Substitutions in a minibinder against a HIT domain-containing protein

The target is a HIT (histidine triad) domain-containing protein, possibly represented here by a single domain. The site consists mostly of loops, with small contributions from strands and a helix. All structures and effects of sequence changes are computed predictions, not measurements.

Target sequence: MCVFCNKINFILENELAGAFYDTSPVNKGHMLIIPKKHKVDYFDLSIEEKIAIDKLLQEGKQLLDEKYQPDAYNIGANCGVDAGQSILHCHIHLIPRYHGDMLEPKGGVRGVIPSKHAY

Starting binder, 75 residues: MTAEERYFERKADLAIWKYEESEETGIPSIPFLDHVPDDIAEMAEAFAELNFKTPEAKAALLATVERVYARKQAQ

Modelled complex:
């Protein structure tokens, strides 16, 4: 049973997608955006679902800018268990970043393999 | 402020945010707790255990949460 297919209290929503706060946030305001239909990862999304998710990414950024004034953002998805996907329902991370939240932030998403963070 | 002090302030911001979200939703936000934390001190203890290994780092987080939370409540 997919935990994201069941009732979720979305904070942002449109016809094909919804957004809610991650229960295991890495930073204040960490948001997840998901398709309403069960799609395993980003590569299973229709073009319409990608558009709907992108609209919520934009709305999510606006909401987070207003509430928390983050200094930056990371956007990402884990596609496949070997990339760390633990829930097999597509979820896009919108992660607000704040000055000083990491001692060496350069590299960003390269840090999915920690030894490759710095280049 | 040093880079290390700023780092702990950002971790404190996150712990406080998790506490405030759990109060609003009624949903526990720490994996090994079976209840919503009763106050910020309980949240900070659980957050420190979850995110830090050394007693020194845990103590730094706890002190930082206390300072940051008190400042927020005075606003």
């Amino acid at each position: 049973m997919c935990v994201f297919c069941n009732k979720i209290n979305f904070i942002l929503e449109n016809e094909l997608a919804g957004a809610f706060y991650d229960t295991s946030p890495v930073n204040k305001g960490h948001m997840l955006i998901i398709p309403k239909k069960h799609k395993v990862d980003y590569f299973d999304l229709s073009i319409e679902e990608k558009i709907a998710i992108d609209k919520l990414l934009q709305e999510g950024k606006q909401l987070l800018d207003e509430k928390y004034q983050p200094d930056a953002y990371n956007i990402g998805a884990n596609c496949g268990v070997d990339a760390g996907q633990s829930i097999l329902h597509c979820h896009i991370h919108l992660i607000p970043r704040y000055h000083g939240d990491m001692l060496e932030p350069k590299g960003g998403v390269r840090g999915v393999i920690p030894s490759k963070h710095a280049y | 402020m040093t880079a290390e002090e700023r780092y702990f302030e950002r971790k404190a911001d996150l712990a406080i945010w998790k506490y405030e979200e759990s109060e609003e939703t009624g949903i526990p936000s720490i994996p090994f707790l079976d209840h919503v934390p009763d106050d910020i001190a309980e949240m900070a203890e659980a957050f420190a255990e979850l995110n830090f290994k050394t007693p020194e780092a845990k103590a730094a987080l706890l002190a930082t949460v206390e300072r940051v939370y008190a400042r927020k409540q005075a606003q």

The starting binder engages the site through its first helix. Binder Arg6, Tyr7 and Arg10 meet target residues 98–102, with Tyr7 against target Asp101 and Met102. Binder Leu14, Trp17 and Lys18 lie along target residues 25–29. Each design is compared with its parent, the best sequence so far, and substitutions always refer to the binder.

The first design carries Arg10Thr. Arg10 rests against target Tyr98 and Asp101 and hydrogen-bonds to the His99 backbone. Predicted affinity is essentially unchanged. Threonine keeps only the Asp101 contact, but binder Lys11 gains a hydrogen bond to that residue's backbone and binder Asp13 forms a salt bridge with target Lys28, which may compensate.

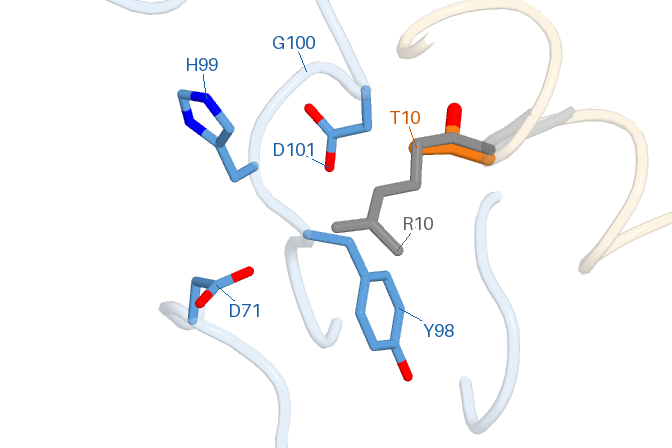
Arg10Thr near target Tyr98, His99 and Asp101, with the old side chain in gray, the new one in orange and target residues in blue. Here and below, any dashes link polar atoms that lie close in one sampled model; a bond that most other predictions lack is treated as absent in the text.

Arg6Gln and Trp17Met are introduced together. Arg6 lies against target His99 and Gly100, while Trp17 contacts target Tyr21, Pro25, Lys28, Gly29 and Tyr68, hydrogen-bonding to the last. The design is predicted to bind worse and cannot be placed reliably on the target. Methionine lacks tryptophan's broad ring and hydrogen-bond donor, but either substitution could be responsible.

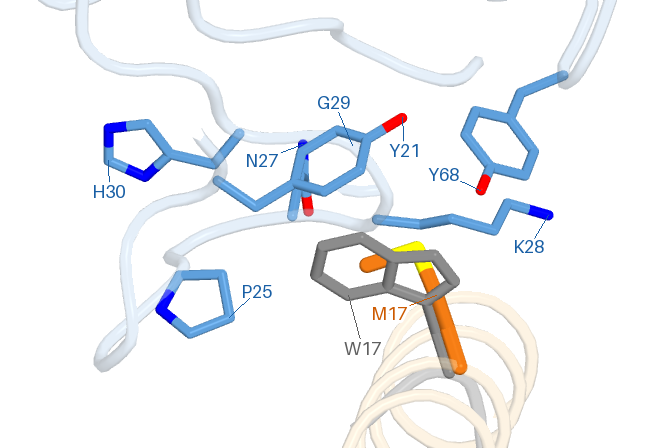
Trp17Met, overlaid on the parent's pose, with target Tyr21, Pro25, Lys28 and Tyr68.

Glu21Asp shortens a first-helix residue that only grazes target Tyr21. The predicted effect is neutral. Aspartate makes no lasting contact, suggesting that the glutamate contributes little here.

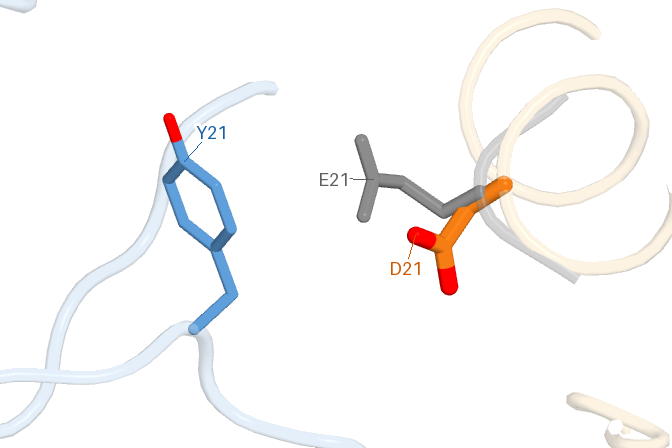
Glu21Asp beside target Tyr21.

Arg10Lys with Trp17Gln alters both the residue bonded to target His99 and the ring between target Pro25 and Tyr68. Predicted affinity decreases, and the binder's position becomes uncertain. Since position 10 tolerates threonine, the missing ring is the likelier cause, although neither substitution is isolated.

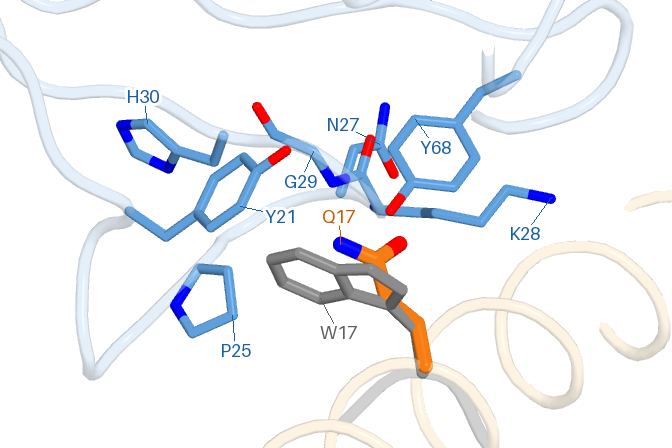
Trp17Gln, overlaid on the parent's pose, with target Tyr21, Pro25, Lys28 and Tyr68.

Asp13Glu lengthens a first-helix acid in marginal contact with target Lys28. This design is predicted to bind about as well as the parent. Glu13 forms a salt bridge with Lys28, and binder Arg10 forms one with target Asp71. These pairs may gain little over the same charges interacting with water.

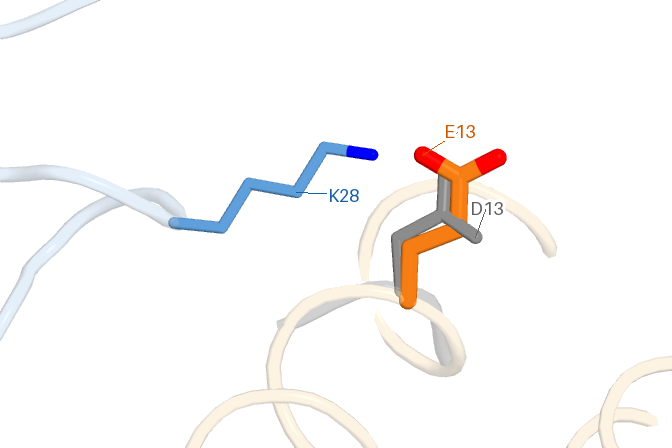
Asp13Glu beside target Lys28.

Arg10Asn is paired with Lys18Arg, replacing the residue at target Tyr98, His99 and Asp101 and a lysine resting on target Pro25. There is no appreciable predicted effect. Asn10 hydrogen-bonds to the target backbone at His99 and Gly100 and still touches Asp101. Arg18 keeps Pro25 and bonds to the target Thr23 backbone, while binder Asp13 pairs with target Lys28. The new polar contacts may simply offset the lost Tyr98 packing. The starting binder remains the parent.

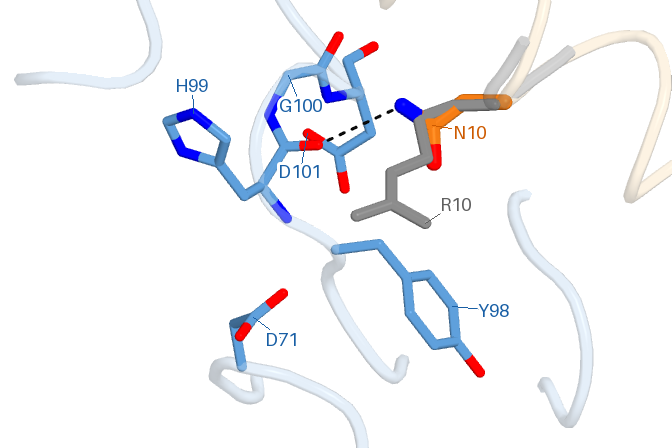
Arg10Asn near target Tyr98, His99, Gly100 and Asp101.

Ser29Phe and His35Glu both fall in loop positions of the binder. Ser29 brushes target Thr23, and His35 has no consistent target contact. The predicted effect is positive, and this design becomes the parent. Phe29 lies against target Thr23 and Pro25, and binder Ile27 now reaches Thr23, while Glu35 stays clear of the target. Added nonpolar packing is a plausible explanation, though an indirect contribution from Glu35 cannot be excluded.

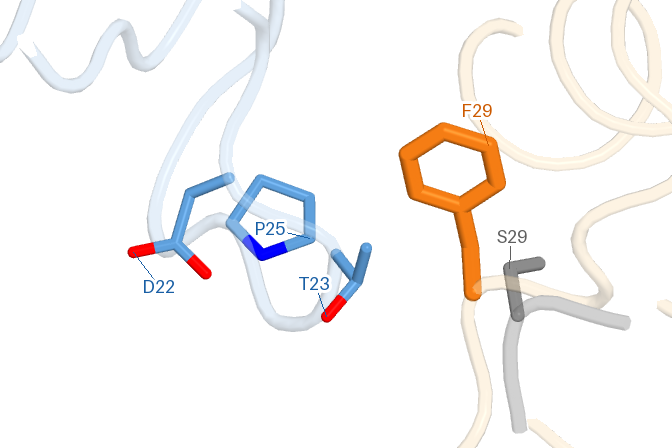
Ser29Phe near target Asp22, Thr23 and Pro25.

Glu21Gln changes a residue that, in this parent, packs against target Tyr21. Predicted affinity increases, and the substitution is carried forward. Glutamine makes the same contact, so the gain has no evident source in new interactions. A neutral amide may be easier than a carboxylate to shield from water beside an aromatic ring, consistent with the lack of benefit from aspartate.

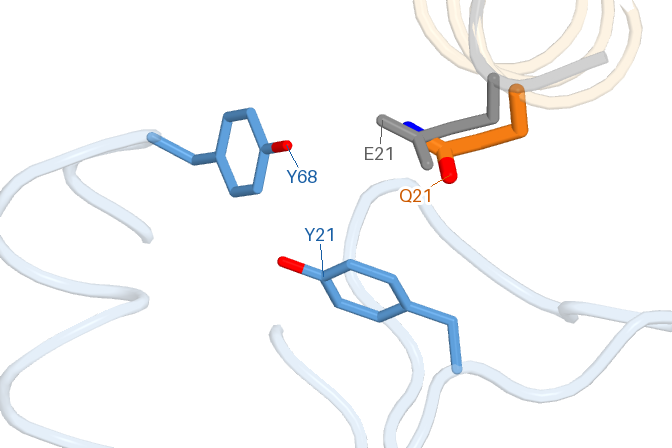
Glu21Gln near target Tyr21 and Tyr68.

Arg10Tyr puts an aromatic ring in place of the arginine that contacts target Tyr98, His99 and Asp101. The design is predicted to bind much worse, with no well-defined binding mode. A rigid ring may fit poorly against the loop backbone that arginine reaches with a flexible chain.

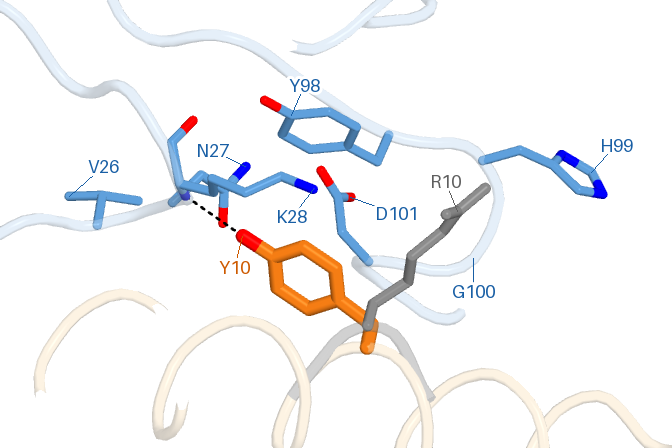
Arg10Tyr among target Asn27, Lys28, Tyr98, His99 and Asp101.

Ala3Gly and Phe29Val shrink a first-helix residue just touching target Leu103 and the ring against target Thr23 and Pro25. The predicted effect is negative. Both new residues keep those partners, but binder Ile27 loses Thr23. Valine may support the loop's packing less well, and glycine may weaken the helix; their effects are not separated.

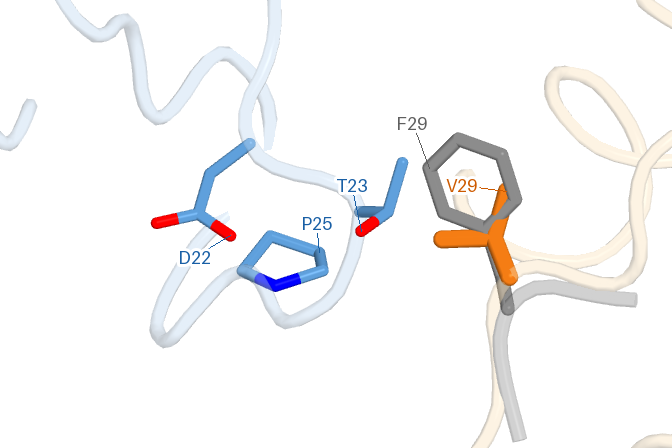
Phe29Val near target Asp22, Thr23 and Pro25.

Asp13Glu returns alongside Trp17Ser, altering the acid near target Lys28 and the ring that spans target Tyr21, Pro25 and Tyr68. Predicted affinity decreases sharply, and no reliable complex emerges. Asp13Glu alone is neutral in the starting binder, which points to the loss of tryptophan. Serine is far too small to cover the same surface.

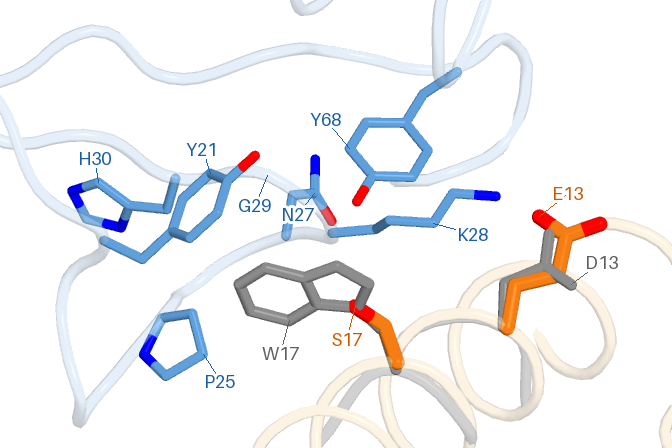
Trp17Ser and Asp13Glu, overlaid on the parent's pose, with target Tyr21, Pro25, Lys28 and Tyr68.

Arg10Asp reverses the charge of the residue lying against target Tyr98 and Asp101. The predicted effect is strongly negative, leaving the binder's placement unresolved. The carboxylate is probably repelled by target Asp101 and nearby Asp71, and unlike asparagine it cannot donate a hydrogen bond to the backbone.

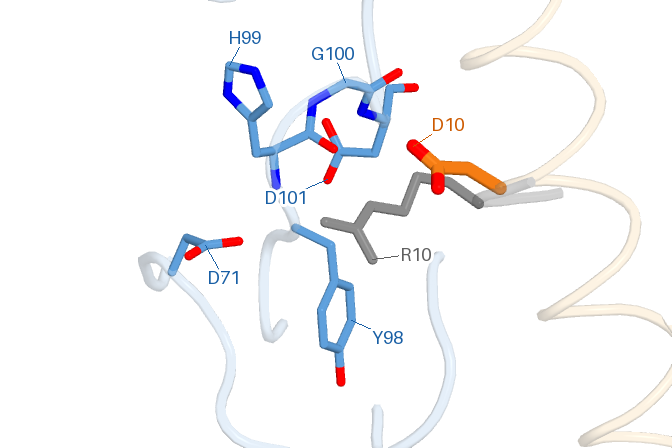
Arg10Asp near target Asp71, Tyr98, His99 and Asp101.

Lys18Met replaces the lysine resting on target Pro25. This design is predicted to bind better and becomes the parent. Met18 retains the contact, while binder Phe29 shifts from Pro25 to target Tyr21 and stays on Thr23. An uncharged, nonpolar chain probably suits the proline ring better than lysine or arginine, although the rearrangement may also contribute.

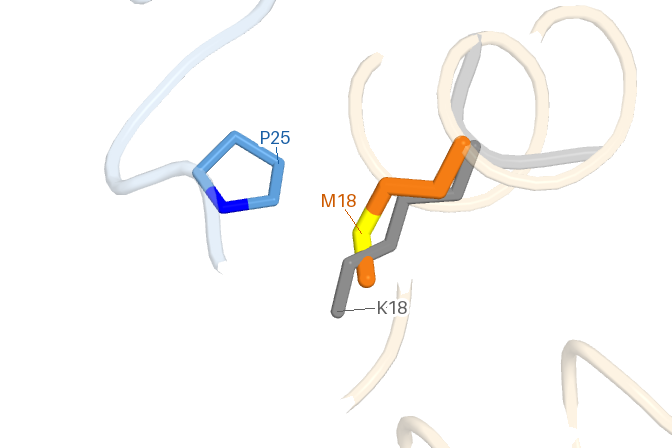
Lys18Met beside target Pro25.

Asp13Ala removes the acid that lightly touches target Lys28. Predicted affinity decreases greatly, and the model no longer settles on a binding mode. So slight a contact does not explain the loss. A negative charge near Lys28 may matter even without a steady salt bridge, which would fit the tolerance of glutamate.

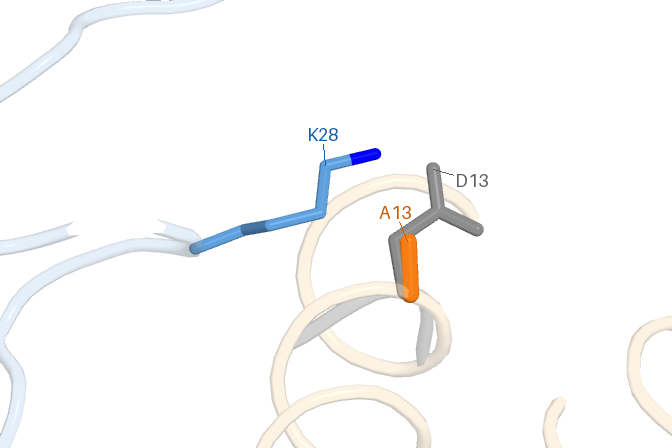
Asp13Ala, overlaid on the parent's pose, with target Lys28.

Arg10Leu places a nonpolar side chain where arginine meets target Tyr98, Asp101 and the His99 backbone. The design is predicted to bind far worse and has no dependable docked position. This polar, acidic patch appears to accept arginine or a small neutral polar residue, but not a bulky hydrophobe or an acid. Threonine and asparagine, however, are tested only with the starting binder as parent.

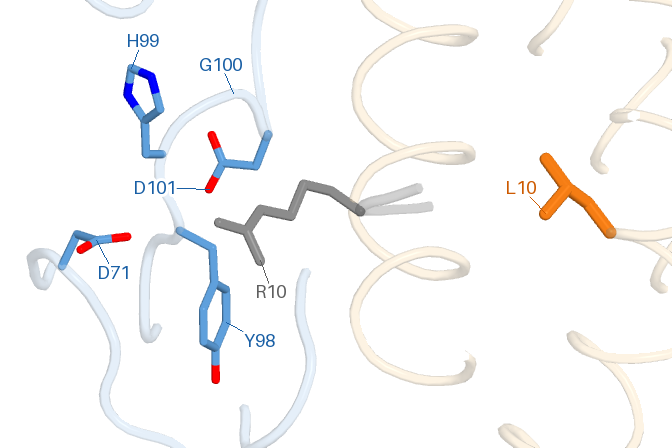
Arg10Leu, overlaid on the parent's pose, with target Asp71, Tyr98, His99 and Asp101.

Arg6Ser truncates the side chain lying along target His99 and Gly100. The predicted effect is large and negative. Ser6 makes no sustained contact, and the binder shifts on the target, suggesting that arginine's long reach helps hold this end of the helix in place.

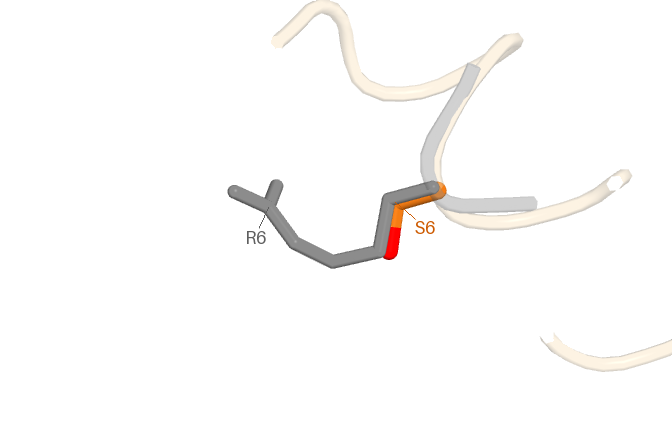
Arg6Ser, with the parent overlaid on the variant's pose and no target residue near enough to be drawn.

Leu14Tyr enlarges the residue seated against target Pro25, Val26 and Asn27. Predicted affinity decreases. Tyr14 nevertheless keeps that packing and hydrogen-bonds to the backbone of Pro25 and Val26. Binder Asp13 also packs and forms a salt bridge with target Lys28, and binder Phe29 regains Pro25. These additions do not account for the decline; the larger ring may fit less comfortably than leucine.

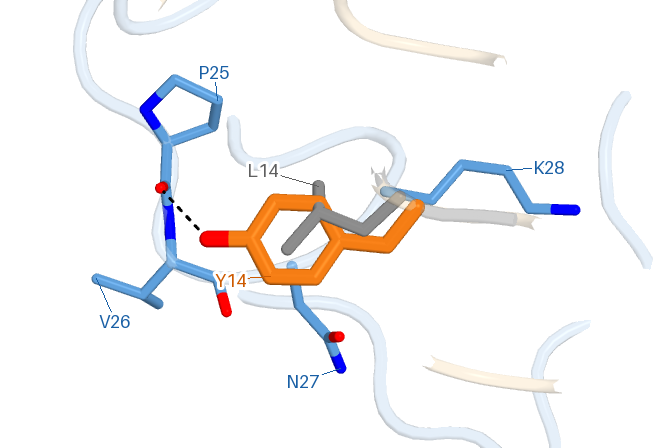
Leu14Tyr near target Pro25, Val26, Asn27 and Lys28.

Ala3Trp and Asp13Lys change residues in light contact with target Leu103 and Lys28, respectively. The design is predicted to bind much worse, and its position on the target is indeterminate. Repulsion between binder Lys13 and target Lys28 would agree with the alanine result, but crowding by Trp3 is also possible.

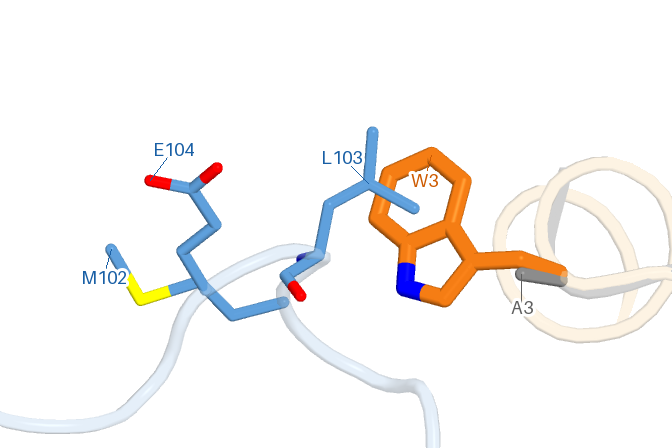
Ala3Trp, overlaid on the parent's pose, with target Met102, Leu103 and Glu104.

The best design overall carries Lys18Met, Glu21Gln, Ser29Phe and His35Glu. It is predicted to bind far better than the starting binder, with a confidently modelled interface.

Final binder: MTAEERYFERKADLAIWMYEQSEETGIPFIPFLDEVPDDIAEMAEAFAELNFKTPEAKAALLATVERVYARKQAQ

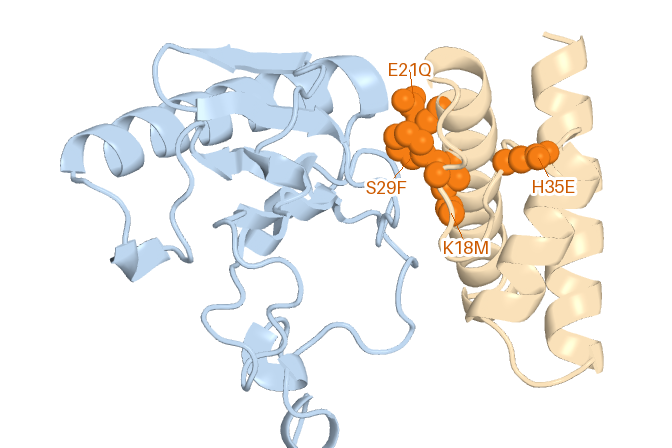
The final complex, with the target in pale blue, the binder in pale orange and side chains that differ from the start as orange spheres.

The predictions favor a helix spanning both target loops. At target residues 98–102, they favor the long Arg6 and Arg10 side chains, with Tyr7 retained but untested. Serine at binder position 6 and tyrosine, leucine or aspartate at position 10 are best avoided. At the other loop, they favor an acid at binder position 13 near target Lys28, leucine over tyrosine at 14, and tryptophan at 17, although Trp17 is never replaced alone. Around target Tyr21, Thr23 and Pro25, the preference is for uncharged packing by binder Met18, Gln21 and probably Phe29, supported by Ile27. The predicted gains accompany changes at this edge of the interface, whereas extra hydrogen bonds and salt bridges do not by themselves signal better predicted binding.